# Fitting a minibinder to a purine-nucleoside phosphorylase

How does a small protein grip a surface where greasy side chains, exposed backbone and charged groups lie side by side? Covering nonpolar atoms usually pays, but a polar group stripped of water needs a new partner. That was the problem posed by this site on purine-nucleoside phosphorylase from Terasakiella.

The target sequence: MEKILISACLFGEKVRYDGGDTLIDDPIMAQWKKEDRFIVLCPEVAGGLPVPRKPCERDLETGQVISQDGEDFTDAFHQGASIALNLAKKHNIRHALLKERSPSCGVNLIYDGTFTSNKIKGLGITAKLLKENGINIYSEFDLDQLKTDLHEK

The starting binder, 70 residues long: SILDFVRKNSPEEVAKLIRKLAKNKSNLSKKTIKEIFKIIKERGFEGSPYYYTFKYLLLYLYFLFYDDNQ

Structure prediction before any mutation:
Amino acid sequence: MEKILISACLFGEKVRYDGGDTLIDDPIMAQWKKEDRFIVLCPEVAGGLPVPRKPCERDLETGQVISQDGEDFTDAFHQGASIALNLAKKHNIRHALLKERSPSCGVNLIYDGTFTSNKIKGLGITAKLLKENGINIYSEFDLDQLKTDLHEK
Amino acid sequence: SILDFVRKNSPEEVAKLIRKLAKNKSNLSKKTIKEIFKIIKERGFEGSPYYYTFKYLLLYLYFLFYDDNQ
Repeated sequence: MEKILISACLFGEKVRYDGGDTLIDDPIMAQWKKEDRFIVLCPEVAGGLPVPRKPCERDLETGQVISQDGEDFTDAFHQGASIALNLAKKHNIRHALLKERSPSCGVNLIYDGTFTSNKIKGLGITAKLLKENGINIYSEFDLDQLKTDLHEK
Repeated sequence: SILDFVRKNSPEEVAKLIRKLAKNKSNLSKKTIKEIFKIIKERGFEGSPYYYTFKYLLLYLYFLFYDDNQ
């Protein structure tokens, strides 16, 4: 069965910055779990960030990832992204299901670095690295497209 | 030994070790990884702020070298 790299919070792990999750509520999730398709990762935690933690946003002008209290986590985010890519290469992963609006995993939207809930078009650090390496990226809002693309395989 | 370190040291020190192993892409045996998880549970580290560090980095090392799940 083709493997899917999935953001841990979408898988139901309580690893969001506030200790919550964003478990996907779709019957396909039970089927893919039964088929053993998922490789689960939280790139922020894998890069060294704790749970809970202060939220981070990308500053697109500087390329940094900064916490709400001003601490720079840019290197941690890139380390988590590298870990995600290493797993994807090891398991020949062609599809990644990533949490939308995350500074690591955002697929279509990210927050703009002002901590004002303002969303802009952009990629999270992990999403960008995976896409640049030929991996198809999907958010929880693109689940139907992911189903279609996996069905062809 | 890695197991002795995990048995004897604080969650914070264990997290530092595990981060170093992950950074080095250390090829730990399946048995060693499973024993580390067992010790973490036995010591009650599931409540530690470092628990998810243990979980994801040990899983990373596992899946970096092995194809089976869990």

The binder's fourth helix made most of the initial contacts, with a little help from helix 2. Every structure and outcome here was computed by evaluating modelled interfaces, and none was measured. Each trial began from the running best, and its replacements were carried forward only if they improved on it.

## Trial 1: Pro49→Ala and Leu57→Gln

Binder Pro49, in a loop, grazed target Pro50 and Val51, while Leu57, in helix 4, rested on target Ala46. The binder with both replacements was predicted to be comparable to the running best, so neither was kept.

Ala49 made a backbone hydrogen bond with target Val51, and Gln57 stayed against target Ala46 while bonding to its backbone. The new bonds may only have repaid the cost of displacing water.

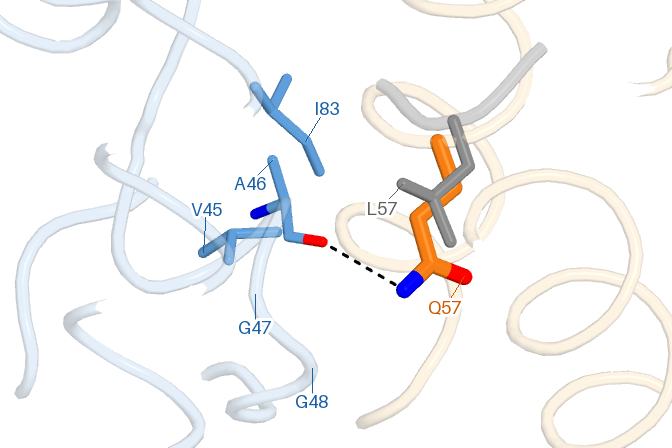
Leu57→Gln beside target Val45, Ala46 and Ile83, with the old side chain gray, the new one orange and target residues blue. Only one of the repeated predictions is pictured each time, with dashes for its possible hydrogen bonds; the text goes by what most predictions agree on, which may be fewer bonds.

## Trial 2: Lys25→Glu

Lys25, in a binder loop, only just reached target Asn86. Here is what glutamate did: it raised the predicted affinity, and this design became the running best.

Glu25 hydrogen-bonded to target Asn86, and binder Arg19 gained contacts with target Ala76 and Gln79. A carboxylate readily accepts a hydrogen bond from an amide, which plausibly explains the gain.

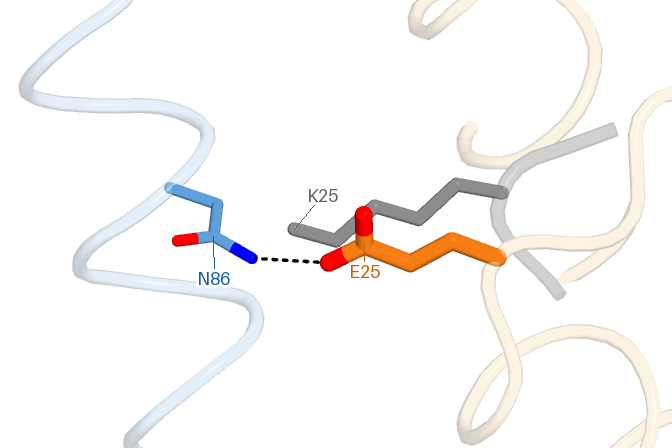
Lys25→Glu beside target Asn86.

## Trial 3: Ala22→Leu and Glu25→Asp

Ala22, in binder helix 2, brushed target Gln79, and Glu25 held its new bond to target Asn86. Compared with the running best, these replacements produced far looser predicted binding.

The binder could not be placed reliably. Leucine may have crowded the interface, or the shorter aspartate may have fallen short of its partner.

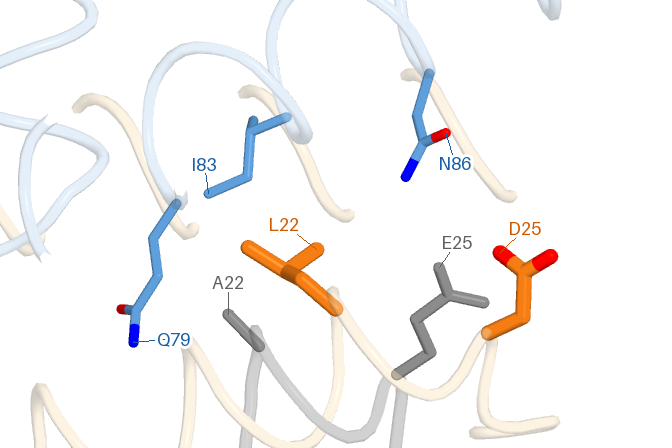
Ala22→Leu and Glu25→Asp with target Gln79, Ile83 and Asn86.

## Trial 4: Pro49→Ile

In the running best, binder Pro49 now shared a backbone hydrogen bond with target Val51. With isoleucine there, predicted binding went down sharply.

Yet Ile49 kept that bond and lay against target Pro50 and Val51. Binder Tyr56 shifted, trading target Glu13, Cys42 and Val45 for Ala8 and Val40. Alanine had been tolerated in trial 1, so perhaps the bulkier, branched residue disturbed the neighboring helix.

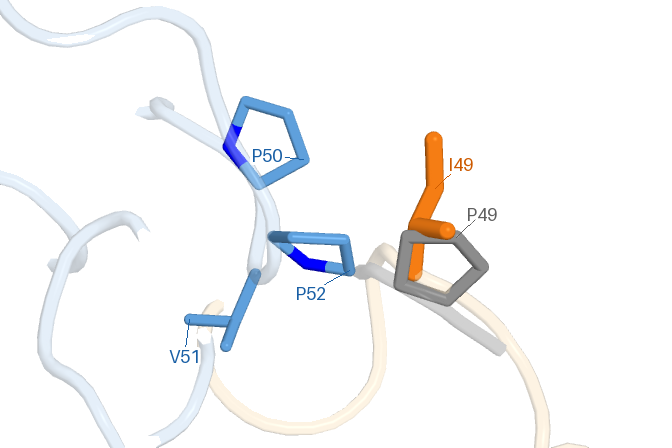
Pro49→Ile with target Pro50, Val51 and Pro52.

## Trial 5: Lys23→Pro

Lys23, in binder helix 2, leaned on target Gln79. The binder with proline was a far weaker predicted hit than the running best.

No dependable bound arrangement emerged. Proline lacks the backbone hydrogen that helps hold a helix together, so distortion of helix 2 is a reasonable guess.

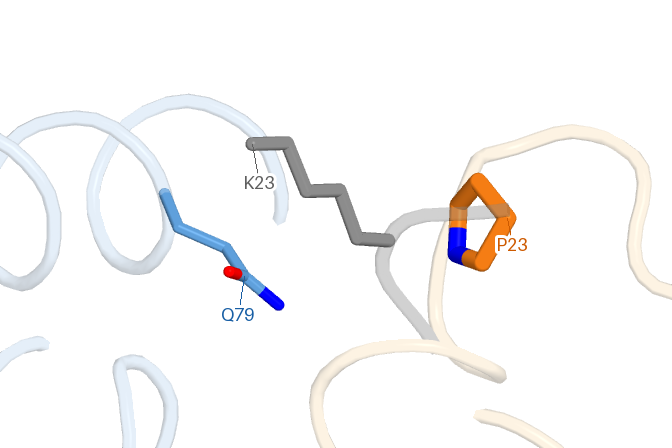
Lys23→Pro beside target Gln79.

## Trial 6: Arg19→Phe and Phe63→Tyr

Binder Arg19, in helix 2, touched target Ala76 and hydrogen-bonded to target Gly47 and Gln79. Phe63, in helix 4, met target Leu87 and Lys90. Together, the replacements lowered the predicted affinity.

Phe19 covered target Gly47, Gly48 and Gln79 without hydrogen bonds, and Tyr63 met target Leu87 and His91, losing a backbone bond to Lys90. The lost polar contacts may have mattered, though neither replacement was tested alone.

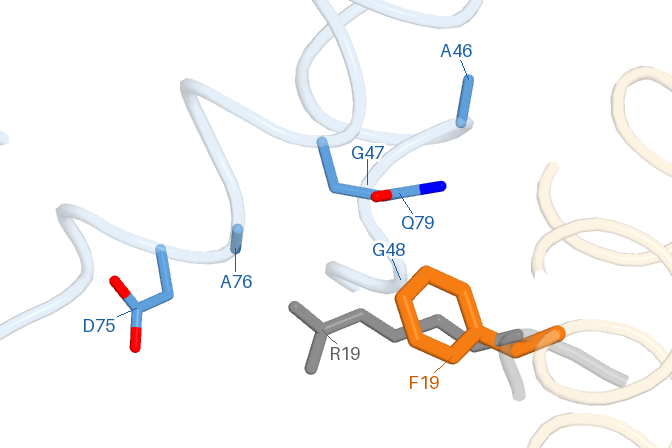
Arg19→Phe with target Gly47, Gly48, Ala76 and Gln79.

## Trial 7: Thr53→Ile and Phe63→Asp

Thr53, in binder helix 4, touched target Gly48 and hydrogen-bonded to the backbone of target Val45 and Leu49. Binder Phe63 still lay against target Leu87 and Lys90. This pair produced far tighter predicted binding than the running best, and both were carried forward.

Ile53 nestled against target Val45, Gly48 and Leu49. Asp63 hydrogen-bonded to target His91, and binder Asp67 gained a salt bridge with target Lys90. A nonpolar side chain probably suited the target loop, and an acid the histidine and lysine, but the credit cannot be divided.

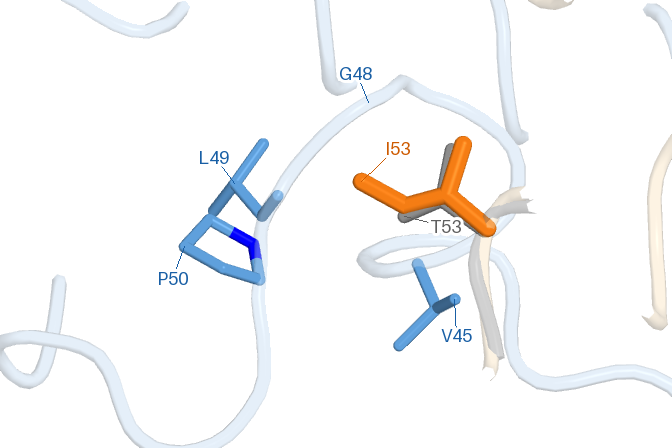
Thr53→Ile with target Val45, Gly48, Leu49 and Pro50.

## Trial 8: Tyr50→Met

Tyr50, at the start of binder helix 4, sat against the target's Pro50. When methionine took its place, predicted binding fell steeply.

The modelled complex was too uncertain to interpret. Aromatic rings stack well on proline, and a flexible methionine may have been a poor substitute for that flat face.

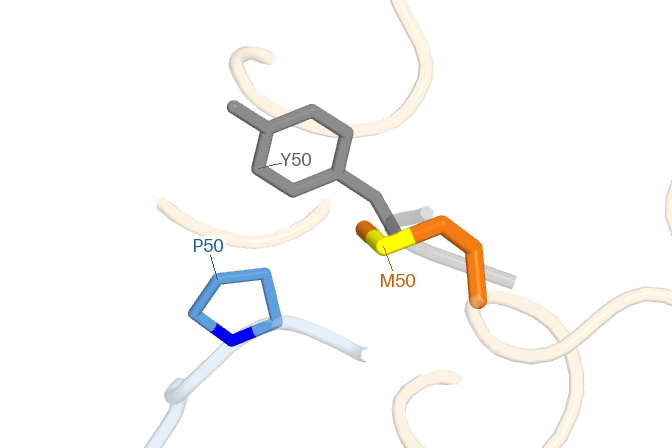
Binder Tyr50→Met beside target Pro50.

## Trial 9: Glu25→Ala and Leu57→Tyr

Binder Glu25 bonded to target Asn86, and binder Leu57 covered target Ala46. The design with both replacements was predicted to be a much weaker hit than the running best.

It found no convincing position on the target. Alanine could not supply the side-chain hydrogen bond, and tyrosine may have been too large for leucine's space; either could have contributed.

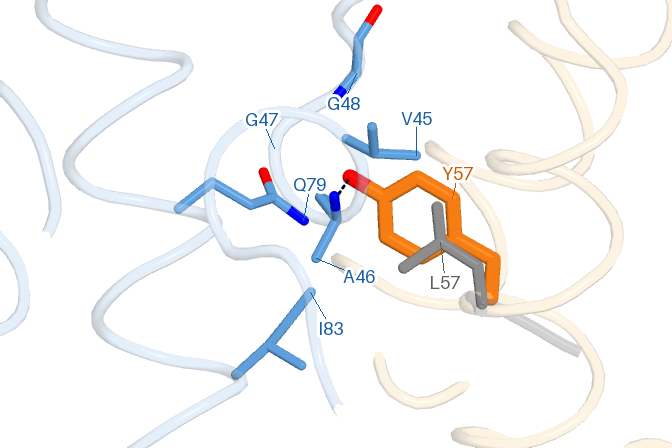
Leu57→Tyr with target Val45, Ala46, Gln79 and Ile83.

## Trial 10: Tyr60→Phe and Asp67→Trp

Tyr60, in binder helix 4, lay across target Ile83, Asn86 and Leu87, hydrogen-bonding to the asparagine. Asp67, in the binder's tail, formed a salt bridge with target Lys90. What did the pair do? It lowered the predicted affinity.

Phe60 kept the same neighbors without the hydrogen bond. Trp67 met target Lys90 and His91 and made a backbone bond to the lysine, but the salt bridge was gone. Extra ring surface apparently did not repay those polar losses.

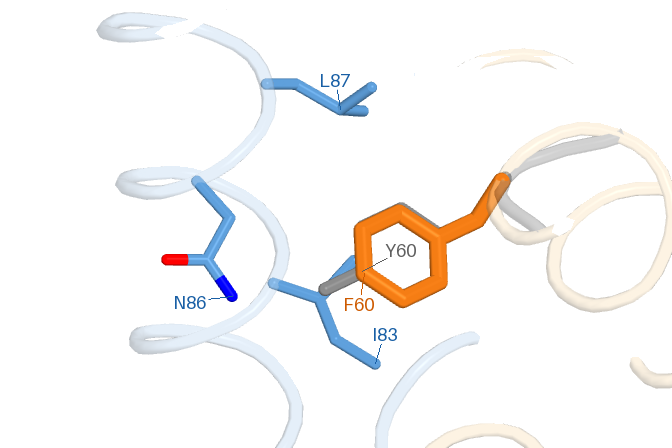
Tyr60→Phe with target Ile83, Asn86 and Leu87.

## Trial 11: Ile18→Leu and Arg19→Thr

In binder helix 2, Ile18 had no lasting contact with the target, while Arg19 engaged target Gly47, Ala76 and Gln79. Against the running best, these replacements produced tighter predicted binding, and both were kept.

Leu18 likewise stayed off the interface. Thr19 touched target Gly48 and retained the backbone hydrogen bond to target Gln79. These sparser contacts do not explain the gain. A short side chain may have cost less to immobilize, or leucine may have improved the binder's own packing.

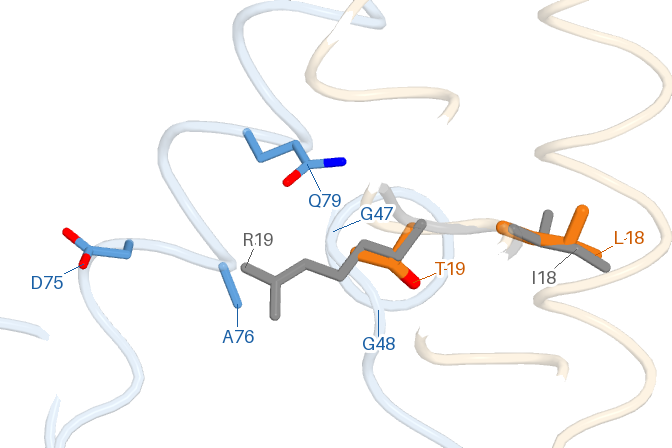
Arg19→Thr and Ile18→Leu with target Gly47, Gly48, Ala76 and Gln79.

## Trial 12: Tyr50→Met and Asp63→Tyr

Binder Tyr50 rested on target Pro50, while binder Asp63 touched target Leu87 and bonded to Lys90 and His91. With both replaced, predicted binding went down a long way.

No trustworthy complex resulted. Methionine alone had done similar damage in trial 8, so we learn little here about tyrosine at position 63.

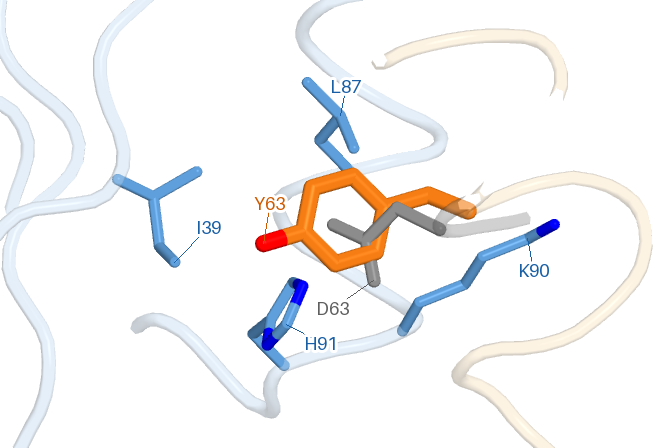
Asp63→Tyr with target Ile39, Leu87, Lys90 and His91.

## Trial 13: Leu57→Phe

Binder Leu57 still sat on target Ala46. The binder with phenylalanine was a far weaker predicted hit than the running best.

Its placement was uncertain, leaving no contacts to read. This replacement came alone, however, which strengthens the suspicion that a rigid ring fitted poorly where leucine and glutamine had both been accommodated.

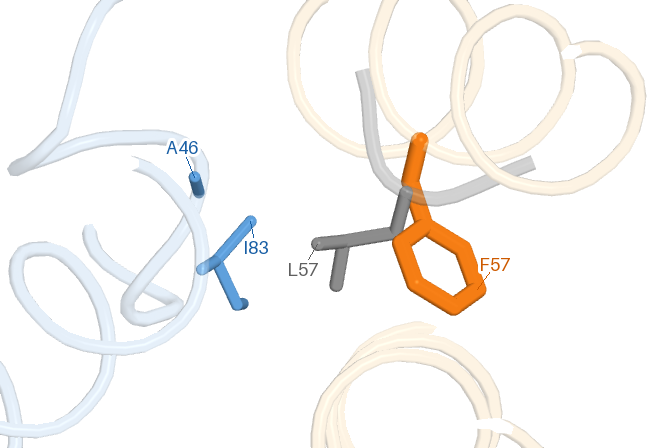
Leu57→Phe with target Ala46 and Ile83.

## Trial 14: Glu25→Ala and Tyr60→Phe

Binder Glu25 and Tyr60 each hydrogen-bonded to target Asn86. Here is what replacing them did: it greatly lowered the predicted affinity.

Ala25 lost touch with the target, while Phe60 preserved the ring contacts without the bond. Target Asn86 was thus deprived of these polar partners, a likely cause of the loss, although their separate shares remain unknown.

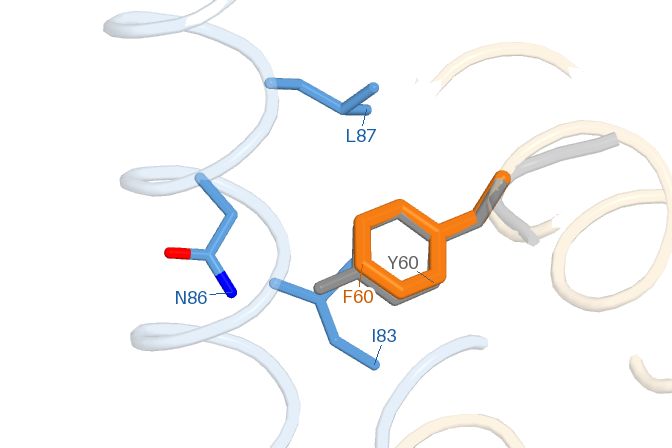
Tyr60→Phe beside target Ile83, Asn86 and Leu87.

## Trial 15: Tyr56→Phe

Tyr56, in binder helix 4, sat among target Ala8, Leu41, Cys42 and Val45 and hydrogen-bonded to target Glu13. Phenylalanine produced predicted binding about equivalent to the running best, and tyrosine stayed.

Phe56 lost the bond, kept the nonpolar neighbors and added target Val40. The ring, more than the hydroxyl, seems to have done the work here.

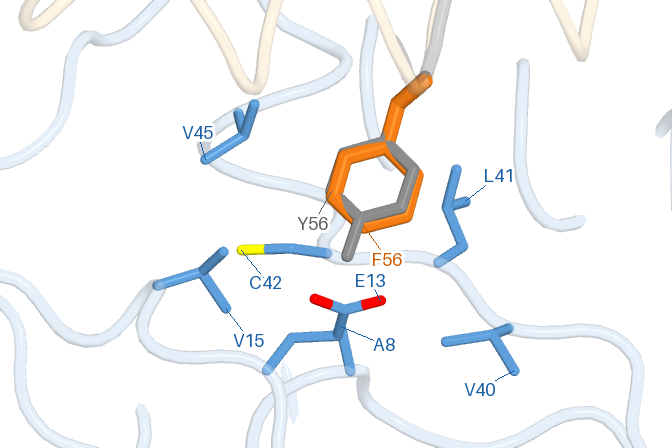
Tyr56→Phe with target Ala8, Glu13, Val40, Leu41, Cys42 and Val45.

## Trial 16: Ile53→Val and Phe65→Trp

In binder helix 4, Ile53 contacted target Val45, Gly48 and Leu49, while Phe65 skimmed target Lys90. With these replacements, predicted binding stayed roughly put, and neither was kept.

Val53 held target Val45 and Gly48 but not Leu49, Trp65 remained peripheral, and binder Thr19 slipped off target Gly48. The smaller branched side chain may have preserved the packing that mattered most.

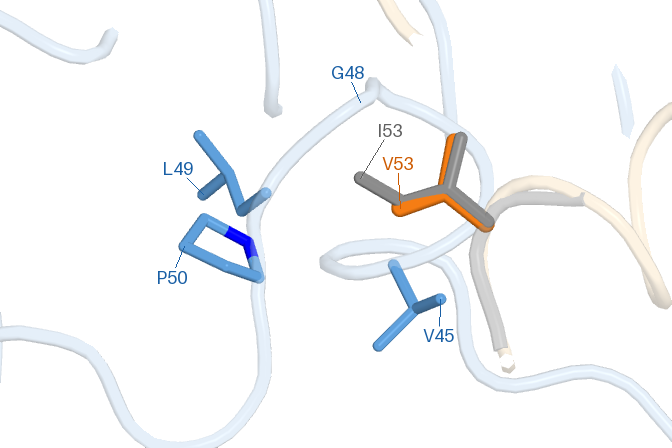
Ile53→Val with target Val45, Gly48, Leu49 and Pro50.

## Trial 17: Leu57→Trp

Binder Leu57, the partner of target Ala46, was next replaced by tryptophan. This binder was predicted to be a weaker hit than the running best.

Trp57 made no persistent target contact. Binder Tyr52 and Tyr56 picked up contacts, but Thr19 lost target Gly48 and Gln79, and Glu25 lost its bond to target Asn86. The large ring probably shifted the binder, loosening the helix 2 side.

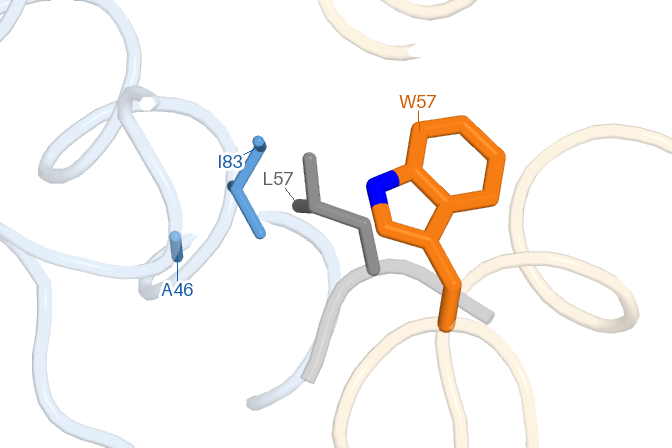
Leu57→Trp with target Ala46 and Ile83.

## Trial 18: Tyr56→Trp

Binder Tyr56 occupied the patch around target Ala8, Leu41, Cys42 and Val45, bonding to Glu13. Compared with the running best, tryptophan produced far looser predicted binding.

Trp56 kept that patch, touched target Val15, and exchanged the Glu13 bond for one to the backbone of target Val40. Binder Thr19 lost target Gly48. The contacts alone do not explain so large a drop; perhaps the bigger ring strained the fit.

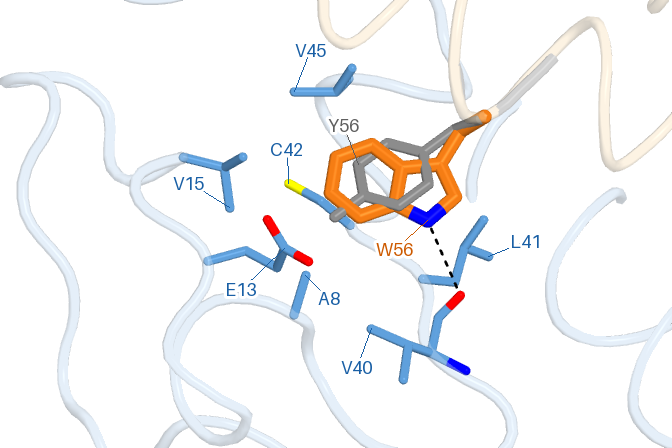
Tyr56→Trp with target Ala8, Glu13, Val15, Val40, Leu41, Cys42 and Val45.

## Trial 19: Tyr50→Phe and Lys55→Ala

In binder helix 4, Tyr50 lay on target Pro50 and Lys55 formed a salt bridge with target Glu13. When both were replaced, predicted binding went down sharply.

The binder had no well-defined seat on the target. Alanine could not form the salt bridge, and phenylalanine lacked the hydroxyl, so either loss might have been responsible.

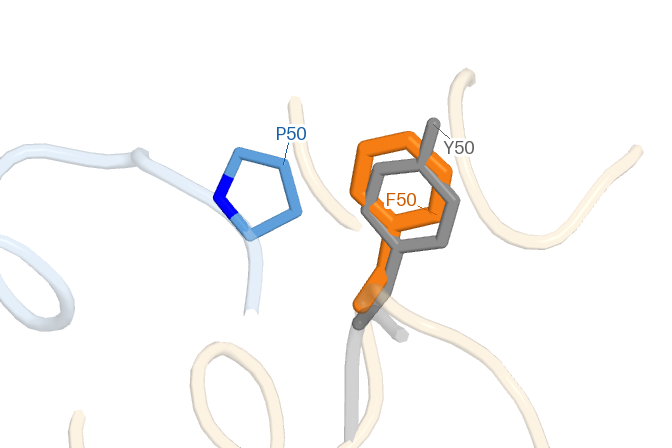
Binder Tyr50→Phe beside target Pro50.

## The combined replacements and what the target wants

The overall best design came from trial 11 and was predicted to bind far better than the start. It carried Ile18→Leu, Arg19→Thr, Lys25→Glu, Thr53→Ile and Phe63→Asp.

Its sequence: SILDFVRKNSPEEVAKLLTKLAKNESNLSKKTIKEIFKIIKERGFEGSPYYYIFKYLLLYLYDLFYDDNQ

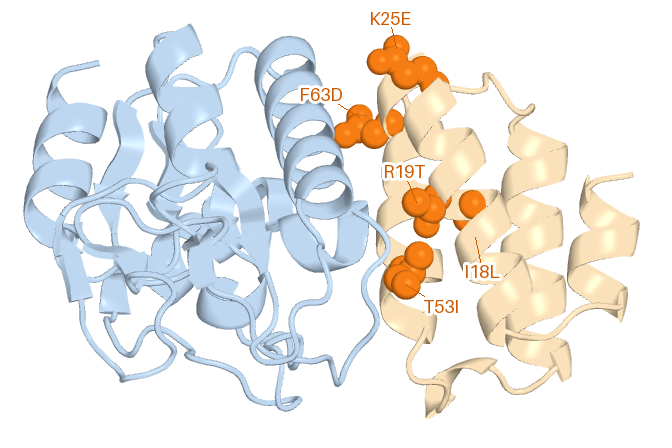
The whole final complex, with the target pale blue, the binder pale orange and side chains that differ from the start as orange spheres.

The predictions favored a helix 4 with carefully sized nonpolar side chains. That meant isoleucine, or perhaps valine, at binder position 53 against target Val45 and Gly48, leucine at 57 over target Ala46, and tyrosine or phenylalanine at 56. Tyrosine remained the choice at 50, against target Pro50.

Around that core, they favored matched polar partners: binder Glu25 and Tyr60 for target Asn86, Asp63 for target His91, Asp67 for target Lys90, and Lys55 for target Glu13. Of these, only Glu25 was tested in isolation. Binder Thr19 and Lys23 held helix 2 against target Gln79.

They disfavored aromatic rings at binder position 57, tryptophan at 56, methionine at 50, isoleucine at 49, proline at 23, and leaving target Asn86 without partners. On this surface, the predictions rewarded a close fit and satisfied polar groups more than added bulk.